The surface that the binder covers on its target, a putative quinol monooxygenase from Actinomycetes, takes in helices, a strand and the loop leading into that strand. The binder is a nanobody of 125 residues. Every structure here is a model, and every verdict comes from computation, with no affinity measured.

Target sequence: MERYVFAKVTARPGNGPALRAAAQRIVPATRAEDGCLAYGLFQSAEDENELWFSARWRDQDALDAHGVSAHVAVWLGEVDRLATGPVQVSVARDVSEGEGE

Starting nanobody: QVQLVETGGGLVQTGGSLRLSCKASGRTRIIYSMGWFRQAPGKERDFVAKIRSSDGSTTYADSVKGRFTISRDNASNMVYLLMNNLKPEDTAVYYCAASLWFGPSPGRPEFYAYWGQGTQVTVSS

Backbone model:
């Protein structure tokens, strides 16, 4: 079953550009992962220090493999250094086609 | 850096109860979730329960659902495991663990960056 993931992280004051650069570095590697169906990085229009991720994964195994990848490990080190707290993550399913279900 | 210290282990008879405690100290603001694993002699380390720091949501292994309760006290950085209706197969060293990210499959130890030294729980017949 496909997994949709939405995530948010906020840089500490002054760290916005550095956190964004760290996040940008994982985008190509993540998109290249087997089972990554979509992956996007967004900056909040209302708070330059706030970043959002959206992702779609083929299945739980693909998402697990992402979680143990080297590029995620590096990213989590940057979050520890630069952010106000851990990445806040929500896993969801697509309910857009609710009719007749 | 985060340090985790478990307390509360011991010897208990079948059907009895224990409460384990885990104190987190250091840079605790980076903790995404805390949980418990256990390891019996000659076995791999098995997931028991976890609790997410942001909202207190919990996850349990099937083998302990309905018998064990994980809870936390945010003010003291304490996580507890209340173990009721204990069975001999619950005998193990219990480890407190902390993760820096949500870890989609909670039973995978590699998602946990910090570990306590463990506390022995022995359930006698």
């Amino acid at each position: 079953m496909e997994r949709y993931v939405f995530a948010k992280v906020t840089a500490r004051p002054g760290n916005g550009p550095a956190l964004r650069a760290a996040a940008q570095r994982i985008v190509p590697a993540t998109r290249a992962e087997d089972g990554c169906l979509a992956y996007g990085l967004f900056q909040s229009a209302e708070d330059e220090n706030e970043l959002w991720f959206s992702a779609r994964w083929r299945d739980q195994d693909a998402l697990d493999a992402h979680g143990v990848s080297a590029h995620v490990a590096v990213w989590l080190g940057e979050v520890d250094r630069l952010a106000t707290g851990p990445v806040q993550v929500s896993v969801a399913r697509d309910v857009s086609e609710g009719e007749g279900e | 850096q985060v340090q985790l210290v478990e307390t509360g282990g011991g010897l208990v008879q079948t059907g009895g109860s224990l409460r384990l405690s885990c104190k987190a100290s250091g840079r605790t603001r980076i903790i995404y979730s805390m949980g418990w694993f256990r390891q019996a002699p000659g076995k791999e380390r098995d997931f028991v329960a976890k609790i997410r720091s942001s909202d207190g949501s919990t996850t349990y292994a099937d083998s302990v659902k309905g018998r064990f309760t994980i809870s936390r006290d945010n003010a003291s950085n304490m996580v507890y495991l209340l173990m009721n209706n204990l069975k001999p197969e619950d005998t193990a060293v219990y480890y407190c663990a902390a993760s820096l990210w949500f870890g989609p499959s909670p039973g995978r130890p590699e998602f946990y960056a910090y570990w306590g030294q463990g506390t022995q729980v022995t359930v006698s017949s």

Numbering runs sequentially along each chain, without an antibody scheme, and every replacement is in the nanobody. At the start, its CDR1 lies by target D80 and P86, while its CDR3 reaches the helical residues L63, D64, G67, V68 and L76 and the strand residues V89 and V91. This design is the current lead until a trial outperforms it.

What happens when CDR3 takes W101F, F102H and P104F together? The predicted effect is negative, and the starting design stays. W101 had rested against target G67 and L76, F102 against L63, V89 and V91, and P104 against L63. The variant cannot be placed reliably, so there are no new contacts to show which replacement is responsible.

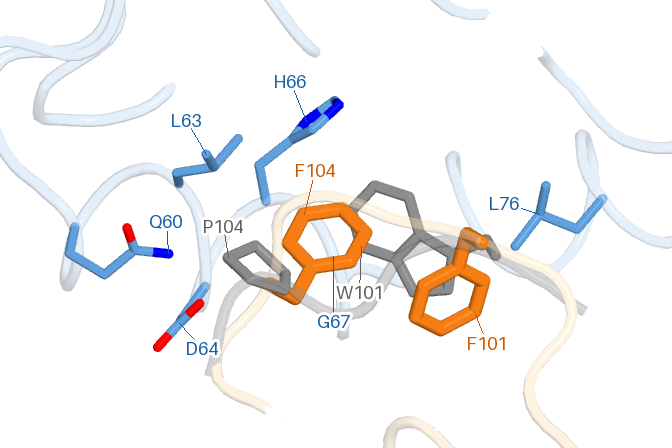
W101F and P104F near target L63, G67 and L76, with old side chains gray, new ones orange and target residues blue. Only one of the repeated predictions is pictured each time, with dashes for its possible hydrogen bonds; the discussion ignores those that don't recur across predictions.

How does I30F in CDR1 fare with L100R and W101F in CDR3? Predicted affinity increases, and all three are carried forward. I30 met only target D80, whereas F30 also spreads over the loop from A83 to P86. L100 had only grazed the target, but R100 forms a salt bridge with D80 and a hydrogen bond to the L76 backbone. F101 keeps G67 and L76 and adds V72 and V87, while binder S105 gains a hydrogen bond to target Q60. Broader nonpolar contact and a matched charge are both plausible contributors.

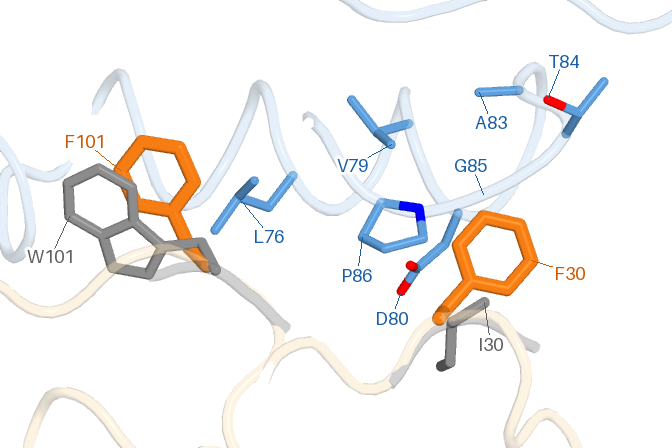
I30F and W101F beside target L76, D80 and the A83 to P86 loop.

What do F102H, G103P and E110D do to CDR3? The modelled interface improves, making this the current lead. H102 covers target V89 and V91 as phenylalanine did, position 103 has no lasting contact before or after, and the shorter D110 draws back from V68. These contacts do not explain the gain, though proline may steady the loop.

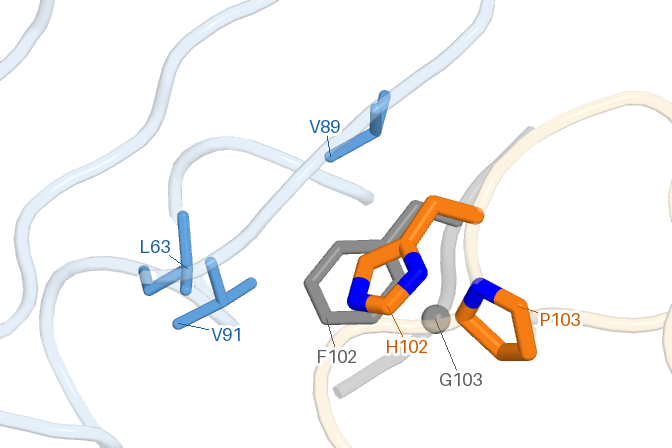
F102H and G103P with target L63, V89 and V91.

Suppose CDR2 takes R52F and S54T, and CDR3 takes D110P? Predicted affinity decreases sharply, so none is kept. R52 had a hydrogen bond to the target's V89 backbone, S54 had one to Q88, and D110 only brushed V68. No dependable placement emerges for the variant. Phenylalanine cannot supply arginine's side-chain bond, which is one possible cause.

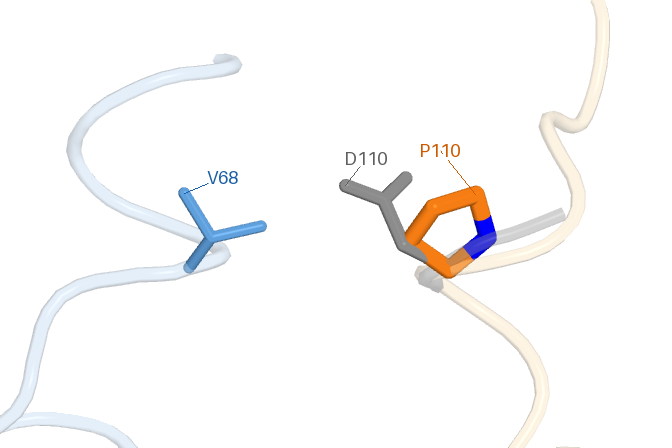
D110P near target V68, overlaid on the earlier design's pose.

What follows from R29Y and Y32F in CDR1 with F111V in CDR3? The predicted effect is strongly negative, and the current lead stands. R29 sat near the like-charged target R12. Y32 lay against P86 and Q88 and bonded to the V89 backbone, and F111 covered D64, G67 and V68. The variant's position is uncertain, but losing a hydroxyl and a large ring may outweigh any relief from repulsion.

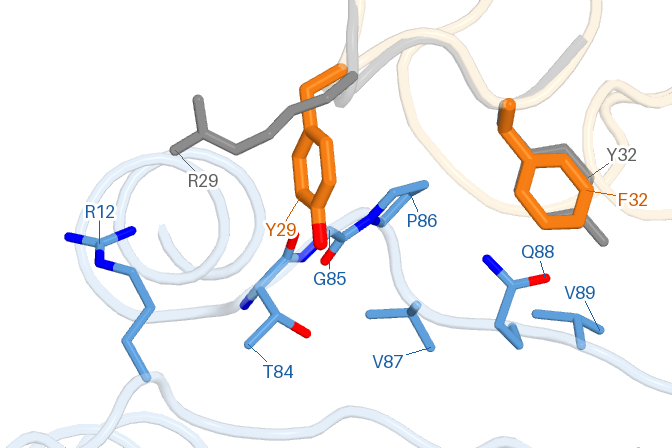
R29Y and Y32F near target R12 and P86 to V89, overlaid on the earlier design's pose.

And Y32F by itself? The modelled interface deteriorates, so tyrosine stays. F32 still meets target P86 but loses Q88 and the hydrogen bond to the V89 backbone, while binder R27 now sits near the like-charged target R12. Since only a hydroxyl is removed, that group probably helps fasten CDR1 to the strand.

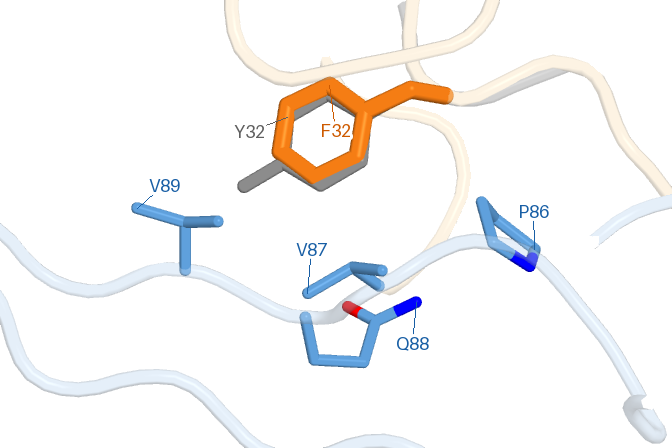
Y32F beside target P86, Q88 and V89.

What comes of R52L in CDR2 with F101T and H102Q in CDR3? Predicted affinity decreases steeply, and the trial is set aside. R52 had bonded to the target's V89 backbone, F101 had met G67 and L76, and H102 had covered V89 and V91. The model cannot settle where the variant sits. Removing a hydrogen-bond donor and two rings together may leave too little to hold it.

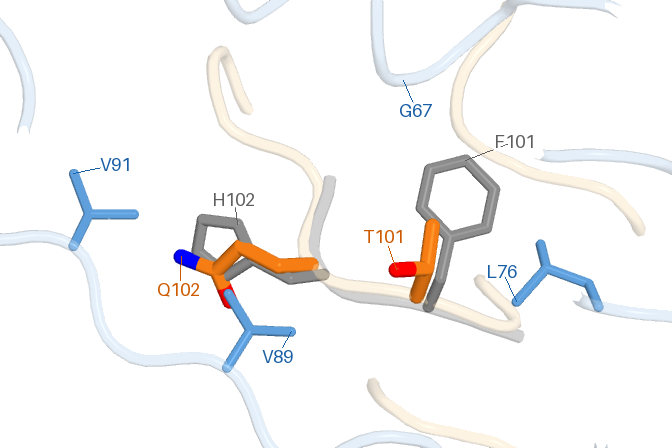
H102Q and F101T with target G67, L76, V89 and V91.

What about F30S and I31V in CDR1, together with H102F? The modelled interface is essentially unchanged, and the current lead remains. S30 gives up the ring's coverage of target D80 and A83 to G85, only skimming D80 and P86. Position 31 grazes P86 either way, and F102 meets V89 and V91 as histidine did. The contacts do not show why the loss at 30 is tolerated here.

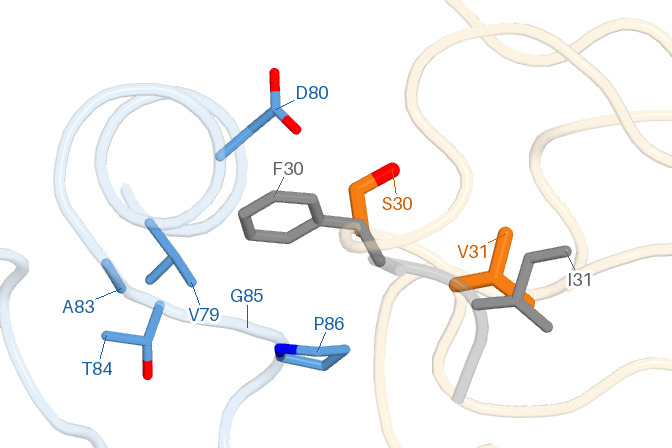
F30S and I31V beside target D80 and A83 to P86.

What does H102Y do alone? The predicted effect is positive, and tyrosine joins the current lead. Both rings rest on target V89 and V91, while binder Y32 loses contact with target Q88 and binder F101 with target G67. The larger ring may cover the valines better in this setting, although the contacts alone do not account for the gain.

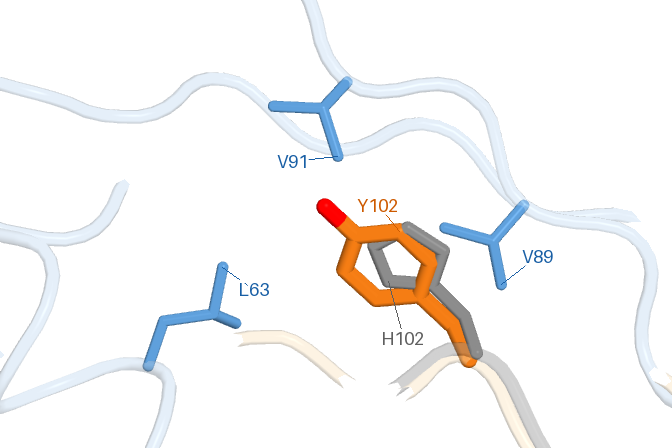
H102Y with target L63, V89 and V91.

How do I31V, Y102H and P104F work together? Predicted affinity increases greatly, and this becomes the current lead. V31 still only brushes target P86, and H102 keeps V89 and V91. P104 had touched L63 and D64. F104 retains its backbone hydrogen bond to Q60 and spans L63, G67, V89 and V91, while binder F101 gains G67 and V89. A ring bridging helix and strand is the likeliest explanation, though it is not tested alone. The same F101, H102 and F104 fared poorly in the first trial, so the surrounding sequence seems to matter.

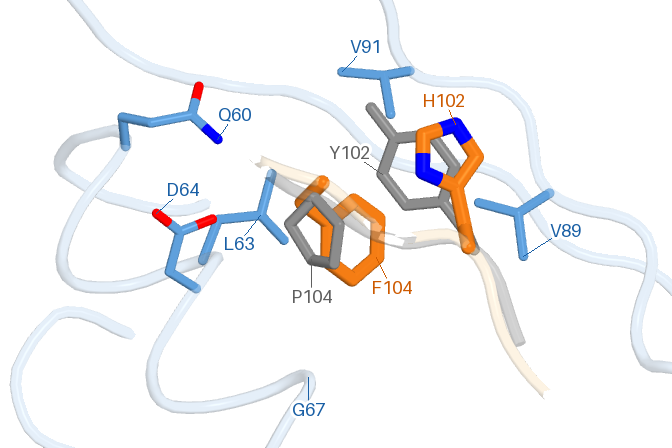
P104F and Y102H with target Q60, L63, G67, V89 and V91.

What if V31F in CDR1 accompanies H102V and S105R in CDR3? The modelled interface deteriorates badly, and none is adopted. F31 gets no more than valine's glancing contact with target P86, and V102 keeps V89 but loses V91. R105 exchanges serine's hydrogen bonds to Q60 and D64 for salt bridges with D61 and D64, while binder R108 loses its close fit against D64. The new charge pairs apparently cannot make up for these losses.

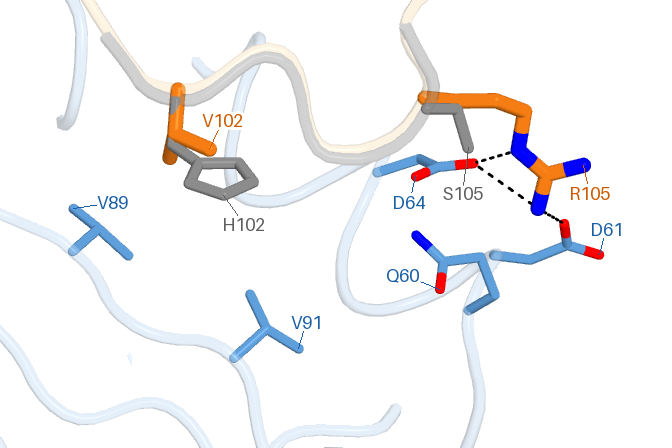
S105R and H102V with target Q60, D61, D64, V89 and V91.

Where do Y32D, F101W and H102P leave the design? Predicted affinity decreases markedly, so the current lead holds. D32 loses tyrosine's contact with target P86 and its bond to the V89 backbone. W101 meets the same residues as phenylalanine, but P102 no longer reaches V91. Binder F104 also leaves target G67, and binder S105 loses its bond to Q60 and its backbone bond to D64, suggesting that the disturbance spreads along CDR3.

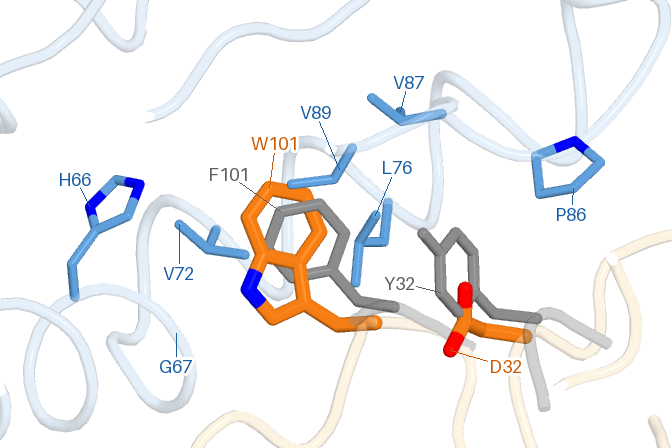
F101W and Y32D with target G67, V72, L76, P86, V87 and V89.

What is the result of combining F30S, F101W and H102Y? The predicted effect is heavily negative, and all three are dropped. F30 had covered target V79, D80 and A83 to P86, where S30 makes only faint contact. W101 gains a hydrogen bond to the G67 backbone but loses V87, and Y102 keeps V89 and V91. Binder Y32 loses its bond to target V89, and S105 its backbone bond to D64. F30S was tolerated in an earlier combination, so the cost may depend on its partners.

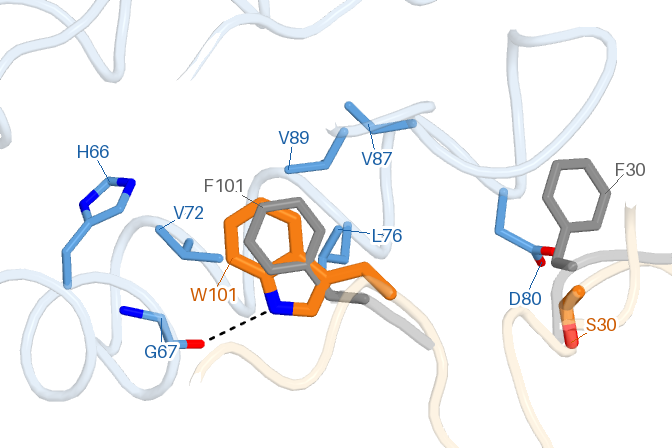
F101W and F30S with target G67, V72, L76, D80 and V87.

How does the design respond to R27K, R29H and F104R? The modelled interface deteriorates severely, and the current lead is retained. K27 loses arginine's salt bridge and hydrogen bond with target D80, while position 29 only skims the target loop either way. R104 keeps just V91 of the ring's partners. Binder F101 also leaves target V72 and L76, and binder Y32 loses its bond to V89. A charge probably suits the nonpolar patch under 104 poorly.

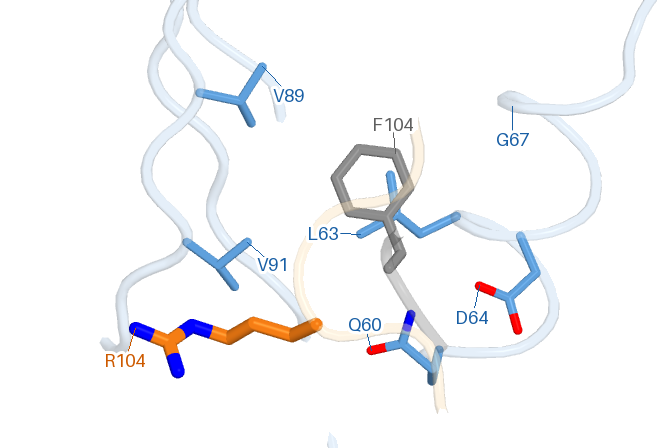
F104R with target Q60, L63, G67, V89 and V91.

What difference does S105Q make on its own? Predicted affinity decreases, so serine remains. S105 hydrogen-bonds to target Q60 and D64, also reaching D64 through its backbone. Q105 only brushes them, and binder R108 loses its close fit against D64. As arginine also gave up these bonds, the site appears to suit a short polar side chain.

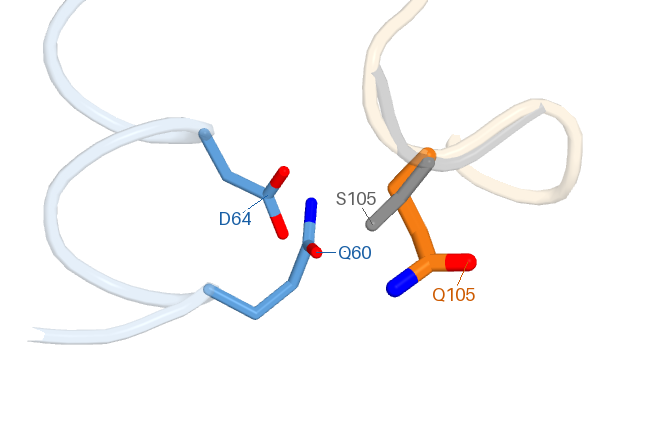
S105Q beside target Q60 and D64.

What happens with F30S, Y32D and F104P? The predicted effect is sharply negative, and they are not kept. S30 holds only target D80, and D32 meets P86 without bonding to V89. P104 keeps L63 and the backbone bond to Q60 but misses G67, V89 and V91. Binder R100 also loses its bond to target L76, and binder F101 leaves V72 and V87. Removing three aromatic rings probably loosens both CDRs.

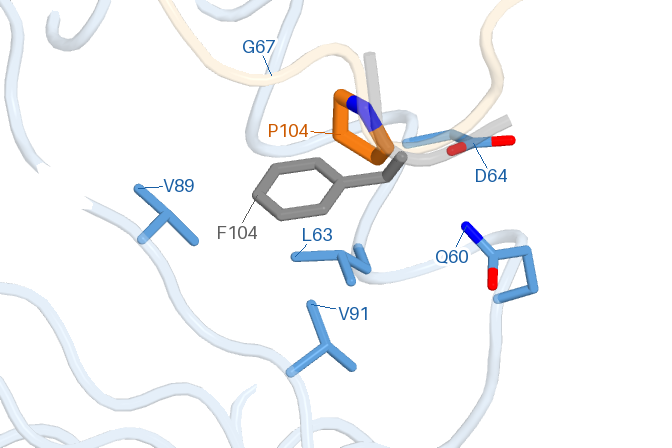
F104P with target Q60, L63, G67, V89 and V91.

How do R27K, Y32W and F104D fare? Predicted affinity decreases by a wide margin, leaving the current lead in place. R27 had paired with target D80, Y32 had bonded to the V89 backbone, and F104 had bridged L63 and the strand valines. The variant has no trustworthy placement. An acid facing that nonpolar patch is one likely burden.

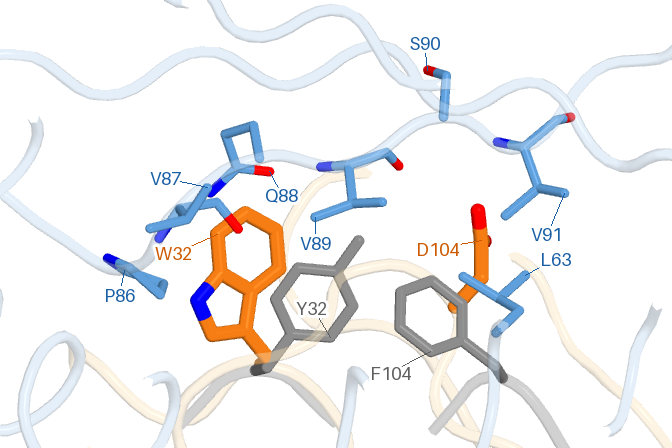
F104D and Y32W near target L63, P86, V89 and V91, overlaid on the earlier design's pose.

What does F30D do alone? The modelled interface deteriorates drastically, so phenylalanine stays. Its ring had lain across target V79, D80 and A83 to P86, and the variant cannot be positioned with confidence. Since serine was once tolerated here, lost bulk may be only part of the cause, with repulsion from target D80 adding to it.

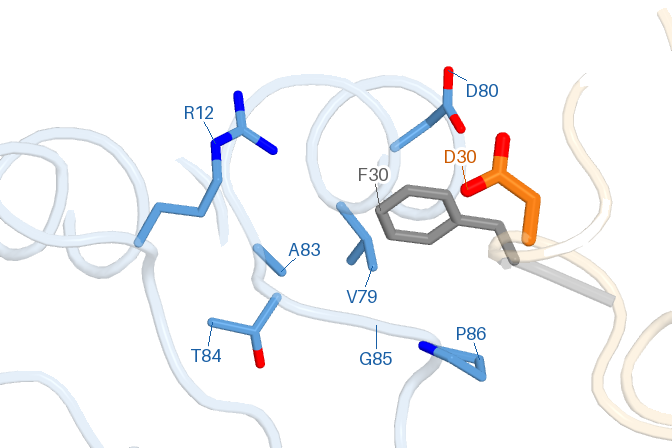
F30D near target D80 and A83 to P86, overlaid on the earlier design's pose.

The best design overall comes from the tenth trial. It differs from the start by I30F, I31V, L100R, W101F, F102H, G103P, P104F and E110D, and its confidently modelled interface is greatly improved.

Final nanobody: QVQLVETGGGLVQTGGSLRLSCKASGRTRFVYSMGWFRQAPGKERDFVAKIRSSDGSTTYADSVKGRFTISRDNASNMVYLLMNNLKPEDTAVYYCAASRFHPFSPGRPDFYAYWGQGTQVTVSS

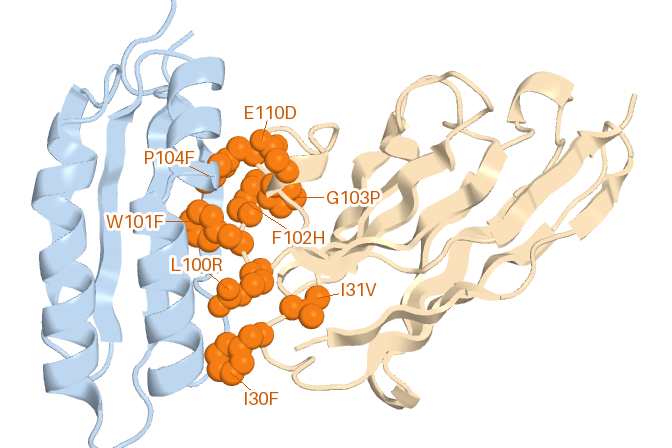
The whole final complex, with the target pale blue, the binder pale orange and side chains that differ from the start as orange spheres.

For this target, the predictions favor rings across the nonpolar surface between helices and strand: binder F101 against target G67, V72, L76, V87 and V89, F104 spanning L63 to V91, and histidine or another ring at 102 over V89 and V91. Binder F30 covers the target's A83 to P86 loop, and F111 lies against its D64, G67 and V68.

Around these, the favored design places polar anchors. Binder Y32 and R52 bond to the target's V89 backbone, R100 to its L76 backbone, and a small S105 to Q60 and D64, while binder R27 and R108 pair with target D80 and D64 respectively. Single replacements argue against removing the hydroxyl at 32, lengthening 105 to glutamine or placing aspartate at 30. Combined replacements, less conclusively, argue against a charge at 104, a nonaromatic residue at 102, tryptophan at 101, and giving up arginine at 27 or 52.